# A helical minibinder against a lambda phage CII family protein

The site on this lambda phage CII family protein from Escherichia mixes aliphatic and aromatic side chains with charged and hydroxyl groups. A binder has to cover nonpolar surface while leaving polar groups either hydrated or paired. All structures and changes in binding described here are computational predictions, and none is confirmed by measurement.

Target sequence: MSQTSYSKLSQRDIDRAETDLLINLSALTQRGLAKMIGCHESKISRTDWRFIASVLCAFGMASDISPI

Starting binder, 85 residues: PSLKGQYIMKLIGYLIQGEEEPLRKIVKEISEAMSPDALASAFNSLKELRDAETDPASVRALEIMIEVVAKEMAKKAAEQAANNN

Predicted complex (target, then binder):
């Protein structure tokens, strides 16, 4: 059974961070985010947001995804 | 936006674009601002993500981030040792 003993990388925390990212993405739009980053929209549409969320959780930055 | 908000956007952008040197630079900046405890946690977490990843581009990005975090950990440890005489 794969049960992690460290809560900072729990699947639930990653799911929450991914949701927060997608909420912020909807507010910025794919076109808006592409402009901010300086890349093509196709890179945004092909992005694995779960992977991005996992990295942010690893750095302890998940709480900063949803600015007030 | 906060200072951490600026780092988040840069980190996301470089992860999406797959550019290795900009990724090293932003992770170094993030790591320099982190406590030793936070760095150790990030190091272990990134290694766990790498071990679980199957996508070669994702694995490569994780390896870069792990290397940068490990170097900053070593730098902070050396600074503490120097202060202790």
């Amino acid at each position: 059974m794969s049960q992690t003993s460290y809560s900072k990388l729990s699947q639930r925390d990653i799911d929450r961070a991914e949701t927060d990212l997608l909420i912020n993405l909807s507010a910025l739009t794919q076109r808006g985010l592409a402009k901010m980053i300086g890349c093509h929209e196709s890179k945004i549409s092909r992005t694995d947001w779960r992977f991005i969320a996992s990295v942010l959780c690893a750095f302890g930055m998940a709480s900063d995804i949803s600015p007030i | 936006p906060s200072l951490k908000g600026q780092y988040i956007m840069k980190l996301i952008g470089y992860l999406i674009q797959g550019e290795e040197e900009p990724l090293r630079k932003i992770v170094k900046e993030i790591s320099e601002a982190m406590s030793p405890d936070a760095l150790a946690s990030a190091f272990n977490s990134l290694k766990e993500l790498r071990d679980a990843e199957t996508d070669p581009a994702s694995v490569r990005a994780l390896e870069i981030m792990i290397e940068v975090v490990a170097k900053e950990m070593a730098k902070k440890a050396a600074e503490q040792a120097a202060n202790n005489n």

Each variant is built on the best design so far, called the parent, and compared with it.

## Helix 1 and the contacts from helices 3 and 4

Y7R replaces a helix 1 tyrosine that only grazes target Met61. On assessment, the binder is predicted to outperform the parent. Arg7 makes no lasting contact with the target, so the contacts do not explain the gain. Y7R is carried forward.

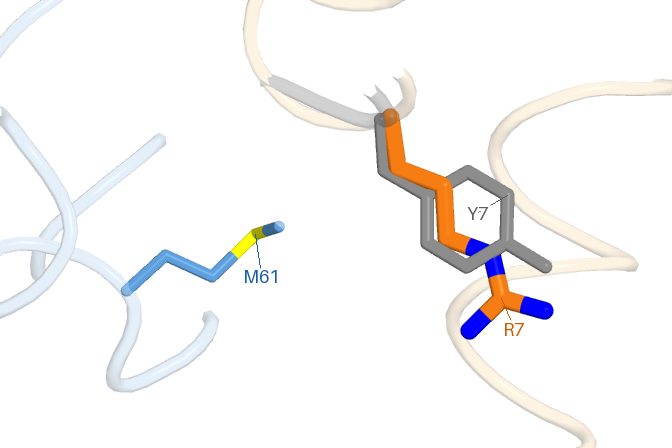
Y7R beside target Met61, with the old side chain in gray, the new one in orange and the target in blue. Here and below, any dashes link polar atoms that lie close in one sampled model; some don't hold up in repeat predictions, and the text doesn't count them.

S45E+L49M changes helix 3, where Ser45 hydrogen-bonds to the backbone of target Lys8 and touches Leu9 and Ala58, while Leu49 meets target Leu9, Ser54 and Val55. The predicted verdict is an equivalent binder, and the parent stays. Glu45 adds a hydrogen bond to the target's Leu9 backbone, and Met49 trades target Leu9 for Phe51, apparently without net benefit.

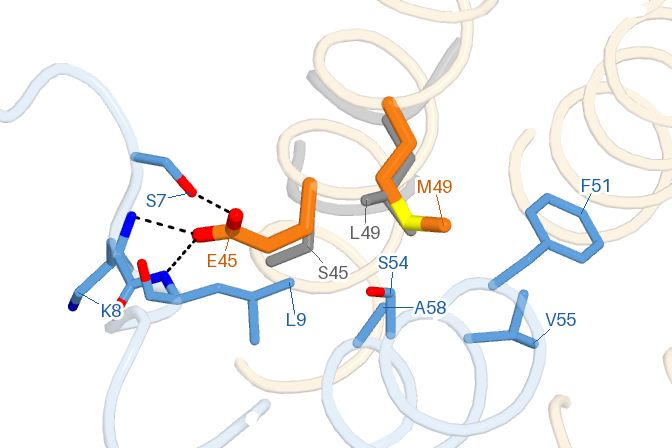
S45E+L49M with target Lys8, Leu9, Phe51, Ser54, Val55 and Ala58.

Q17A+M65H alters Gln17 of helix 1, which rests against target Ile37 and Cys39, and Met65 of helix 4, which covers target Val55. The variant shows a predicted loss in affinity and is dropped. The Ala17 backbone hydrogen-bonds to target Lys43, and His65 touches target Val55 and Phe59, but binder Val27 and Ile30 lose Phe59. Either the shortened side chain or a polar ring on nonpolar surface could be responsible.

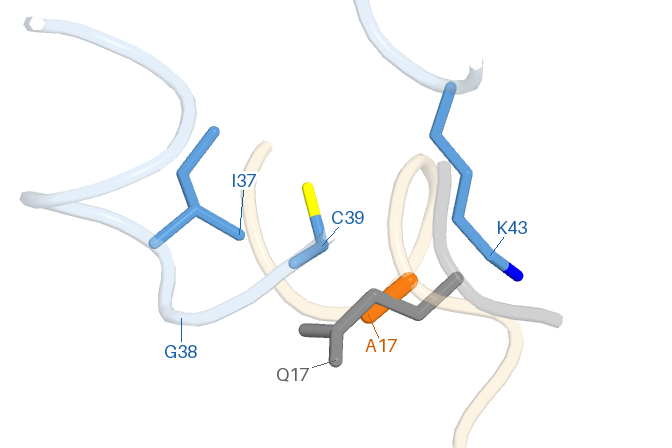
Q17A with target Ile37, Gly38, Cys39 and Lys43.

M9I+L49Y replaces Met9 of helix 1, which touches target Ile68 in this parent, and Leu49, which lies on target Leu9, Ser54 and Val55. Predicted binding is steady, so neither mutation is kept. Ile9 meets target Met36, and Tyr49 meets target Ile14 and Ser54. Contacts gained and lost elsewhere may offset each other.

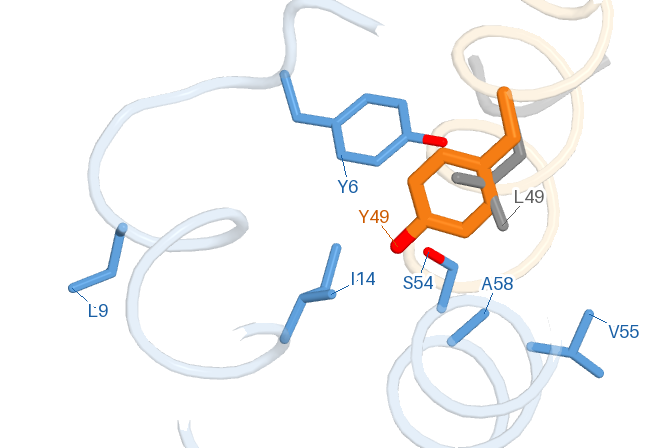
L49Y with target Tyr6, Leu9, Ile14, Ser54 and Val55.

K4Q+A82L changes Lys4 of helix 1, in light contact with target Asp64, and Ala82 of helix 4, which has no stable target contact. In the prediction, this binder outperforms the parent. Gln4 lies against target Met61 and Asp64 and hydrogen-bonds to the latter, while binder Gln17 gains a hydrogen bond to the target's Ile37 backbone. Leu82 stays off the target. The new bonds may help, although neither mutation is tested alone. Both are carried forward.

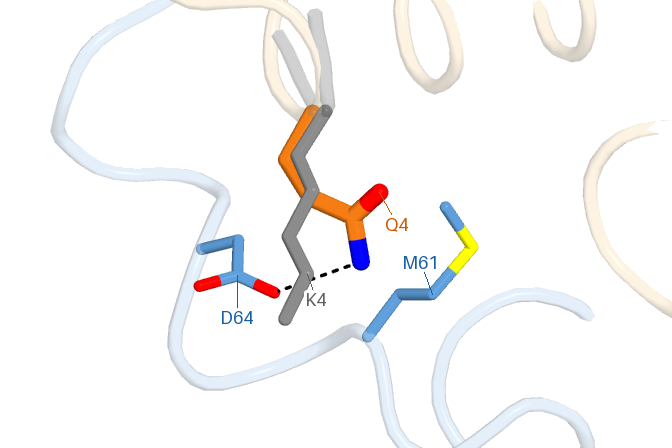
K4Q with target Met61 and Asp64.

## Helices 3 and 4 near the target's N-terminal segment

E48L+L62F replaces Glu48 of helix 3, hydrogen-bonded to target Ser5, and Leu62 of helix 4, which sits on target Phe51. The computed verdict is an equivalent binder, leaving the parent in place. Leu48 finds no regular partner. Phe62 keeps target Phe51 and reaches Val55, but binder Leu49 loses Val55, so coverage may simply be redistributed.

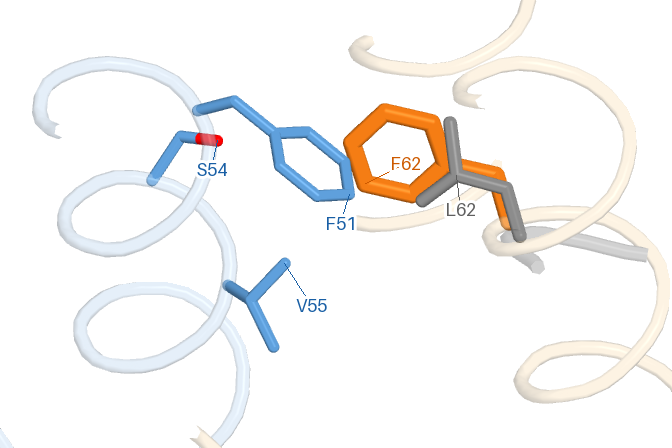
L62F with target Phe51, Ser54 and Val55.

N44V removes a helix 3 amide that brushes target Tyr6 and Ser7. No change in affinity is predicted, and the mutation is not kept. Val44 only skims target Tyr6, suggesting that the position is too peripheral to matter much.

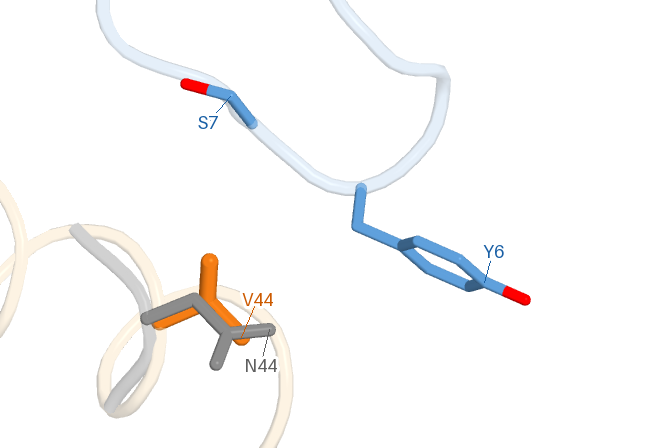
N44V with target Tyr6 and Ser7.

E48F puts an aromatic ring in place of the glutamate bonded to target Ser5. Modelled binding holds steady, and the parent stands. Phe48 makes only glancing contact with target Leu9. The lost hydrogen bond seems to be worth little, perhaps because water competes for it.

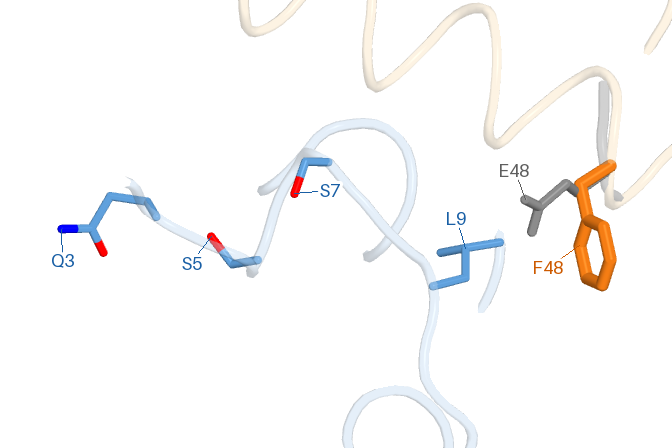
E48F with target Gln3, Ser5, Ser7 and Leu9.

## The isoleucines of helix 1

I8D replaces an isoleucine lying among target Leu56, Met61, Asp64 and Ile68. The binder is predicted to underperform the parent by a wide margin and is discarded. Asp8 retains only target Met61, and binder Gln4 loses its contacts, including the hydrogen bond to target Asp64. A carboxylate is probably costly to bury here, and it may also repel Asp64.

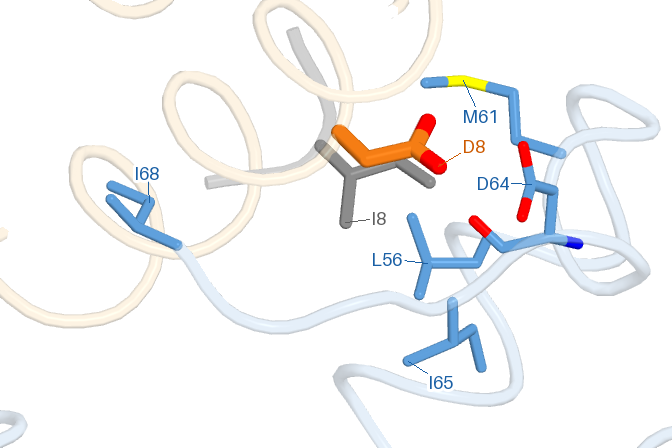
I8D with target Leu56, Met61, Asp64, Ile65 and Ile68.

I16E changes the isoleucine that nestles against target Lys43, Ile44, Thr47 and Trp49. The predicted verdict is a severely impaired binder, so the parent is retained. Glu16 touches and hydrogen-bonds to target Thr47 but loses the other partners, and binder Gln17 loses its bond to target Ile37. The new bond probably cannot repay the lost nonpolar packing and the cost of desolvating a charge.

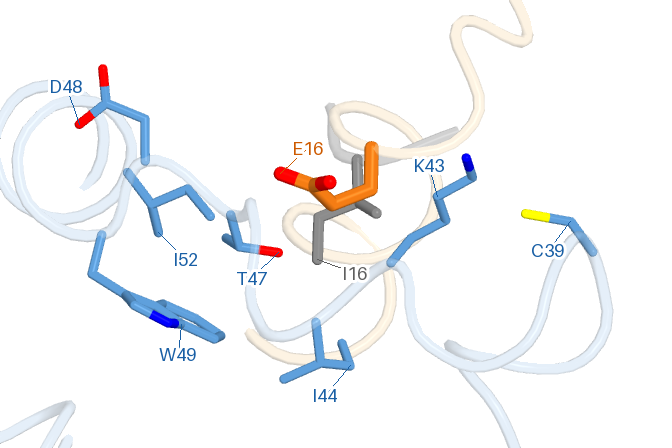
I16E with target Lys43, Ile44, Thr47 and Trp49.

## Helix 3 around position 49

M9I+L49N replaces Met9, next to target Ile68, and Leu49, next to target Leu9, Ser54 and Val55. Computed affinity falls, and the variant is set aside. Ile9 touches target Met36 and Ile68, while Asn49 gives up leucine's packing for a hydrogen bond to the target's Ser54 backbone. M9I is tolerated alongside L49Y, which casts suspicion on the polar asparagine, though that comparison involves a different parent.

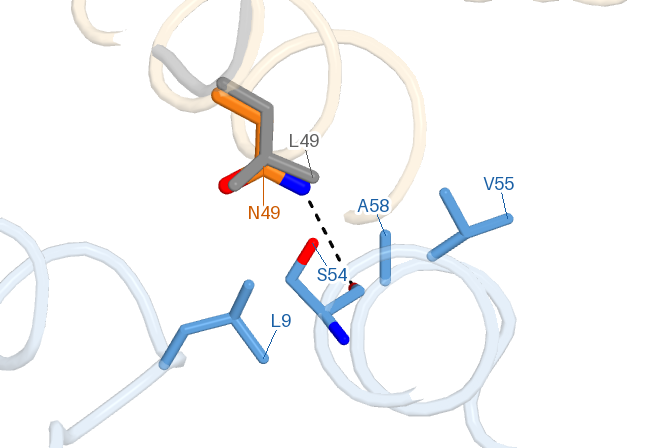
L49N with target Leu9, Ser54, Val55 and Ala58.

L49P changes that same leucine alone. Predicted binding is level with the parent, which stays. Pro49 keeps only target Leu9, while binder Met65 gains target Phe59. Proline often disturbs helices, and the contacts do not fully explain its tolerance here, but leucine's full set of contacts appears dispensable.

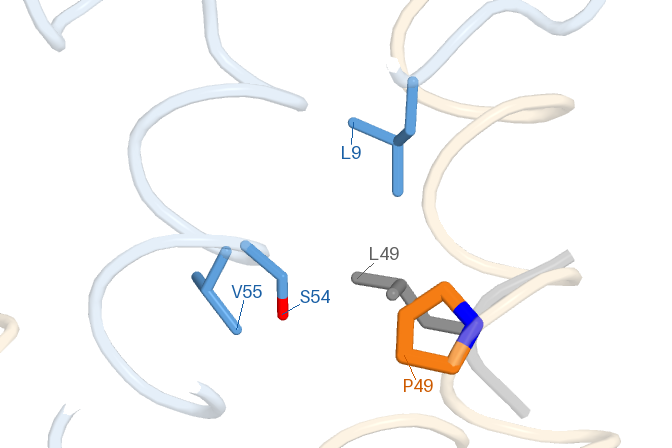
L49P with target Leu9, Ser54 and Val55.

E48S shortens the side chain that hydrogen-bonds to target Ser5. The binder is expected to perform like the parent and is not adopted. Ser48 has no persistent target contact. Together with the leucine and phenylalanine variants, this suggests that position 48 contributes little.

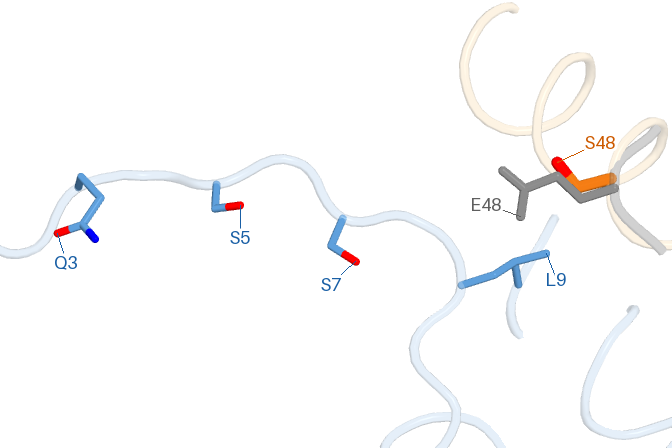
E48S with target Gln3, Ser5, Ser7 and Leu9.

## Along the face of helix 1

Q4K+G5A restores lysine where Gln4 touches target Met61 and hydrogen-bonds to Asp64, and adds a methyl group to Gly5, which just reaches target Ile68. The modelled verdict is an equivalent binder, and the parent is unchanged. Lys4 forms a salt bridge with target Asp64, while Ala5 has no settled contact. The salt bridge may stand in for the hydrogen bond, which cautions against crediting the earlier gain to Gln4 alone.

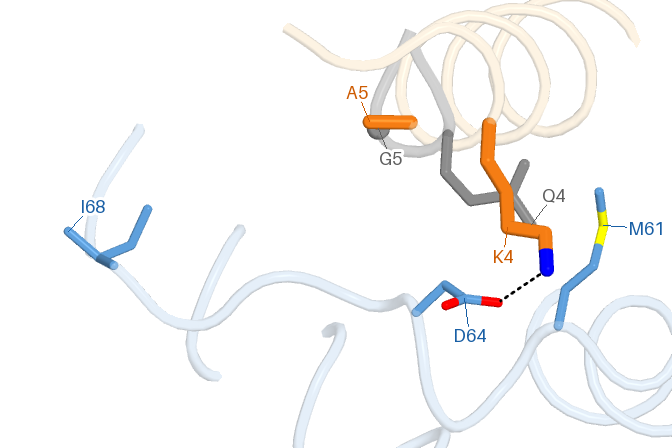
Q4K+G5A with target Met61, Asp64 and Ile68.

M9L+Q17F alters Met9, against target Ile68, and Gln17, which touches target Ile37 and bonds to its backbone. The variant shows a large predicted loss in affinity and is dropped. Leu9 keeps target Ile68, whereas Phe17 leaves target Ile37 for Lys43. A poorly fitting ring is a plausible cause, though it is not separated from M9L. The missing hydrogen bond alone seems insufficient, since L49P and Q4K+G5A also lose it without penalty.

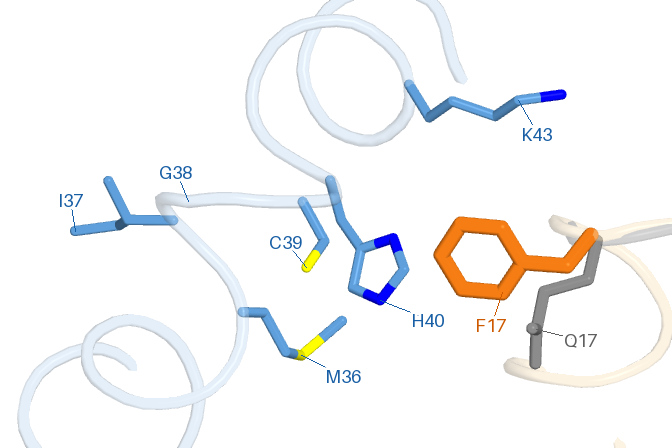
Q17F with target Met36, Ile37, Cys39 and Lys43.

G5Q+I12M replaces Gly5, marginally in touch with target Ile68, and Ile12, which sits against target Trp49 and Ile52. Predicted binding improves, and both mutations are kept. Gln5 brushes target Asp64, Ser66 and Pro67, Met12 keeps the isoleucine's partners, and binder Gln4 loses its hydrogen bond to target Asp64. The contacts give no clear explanation. Flexible methionine may fit better, or replacing glycine may stabilize the helix.

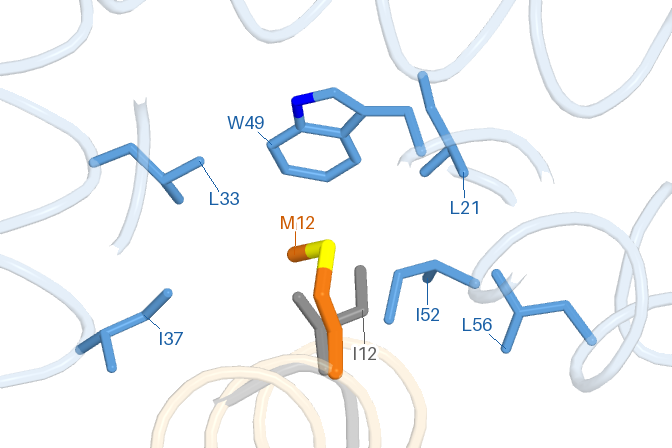
I12M with target Leu21, Leu33, Ile37, Trp49, Ile52 and Leu56.

## The whole interface

The best design carries K4Q+G5Q+Y7R+I12M+A82L. It is predicted to bind far better than the starting binder, and its interface is modelled with confidence.

Final sequence: PSLQQQRIMKLMGYLIQGEEEPLRKIVKEISEAMSPDALASAFNSLKELRDAETDPASVRALEIMIEVVAKEMAKKAAEQALNNN

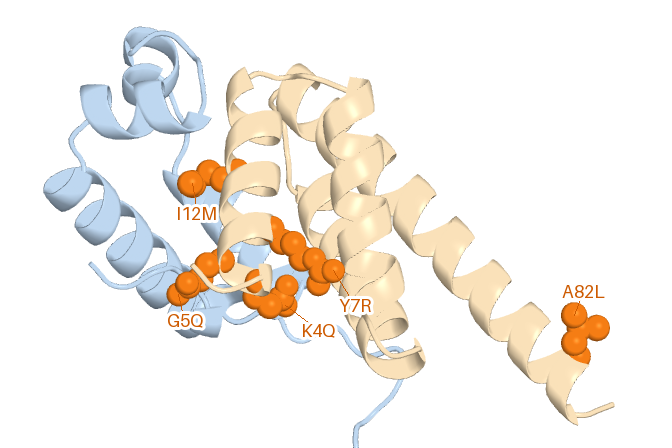
The final complex, with the target in pale blue, the binder in pale orange and side chains that differ from the start as orange spheres.

The predictions favor a nonpolar face on binder helix 1. Ile8 covers target Leu56 and Met61, Met12 meets target Trp49 and Ile52, Leu15 meets target Ile52 and Val55, and Ile16 lies against target Lys43, Ile44 and Thr47. Binder Leu11, Val27, Ile30, Met34, Ala42, Leu46 and Val69 surround target Phe59, although neither they nor Leu15 are tested by mutation.

At the ends of that face, the predictions favor keeping Gln17 beside target Ile37 and accept glutamine or lysine at binder position 4, beside target Asp64. Binder positions 44 and 48 tolerate the replacements tried, and position 49 accepts leucine, methionine, tyrosine or proline.

Above all, the predictions argue against acidic side chains at binder positions 8 and 16. With less certainty, because each comes with another mutation, they also disfavor alanine or phenylalanine at 17, asparagine at 49 and histidine at 65.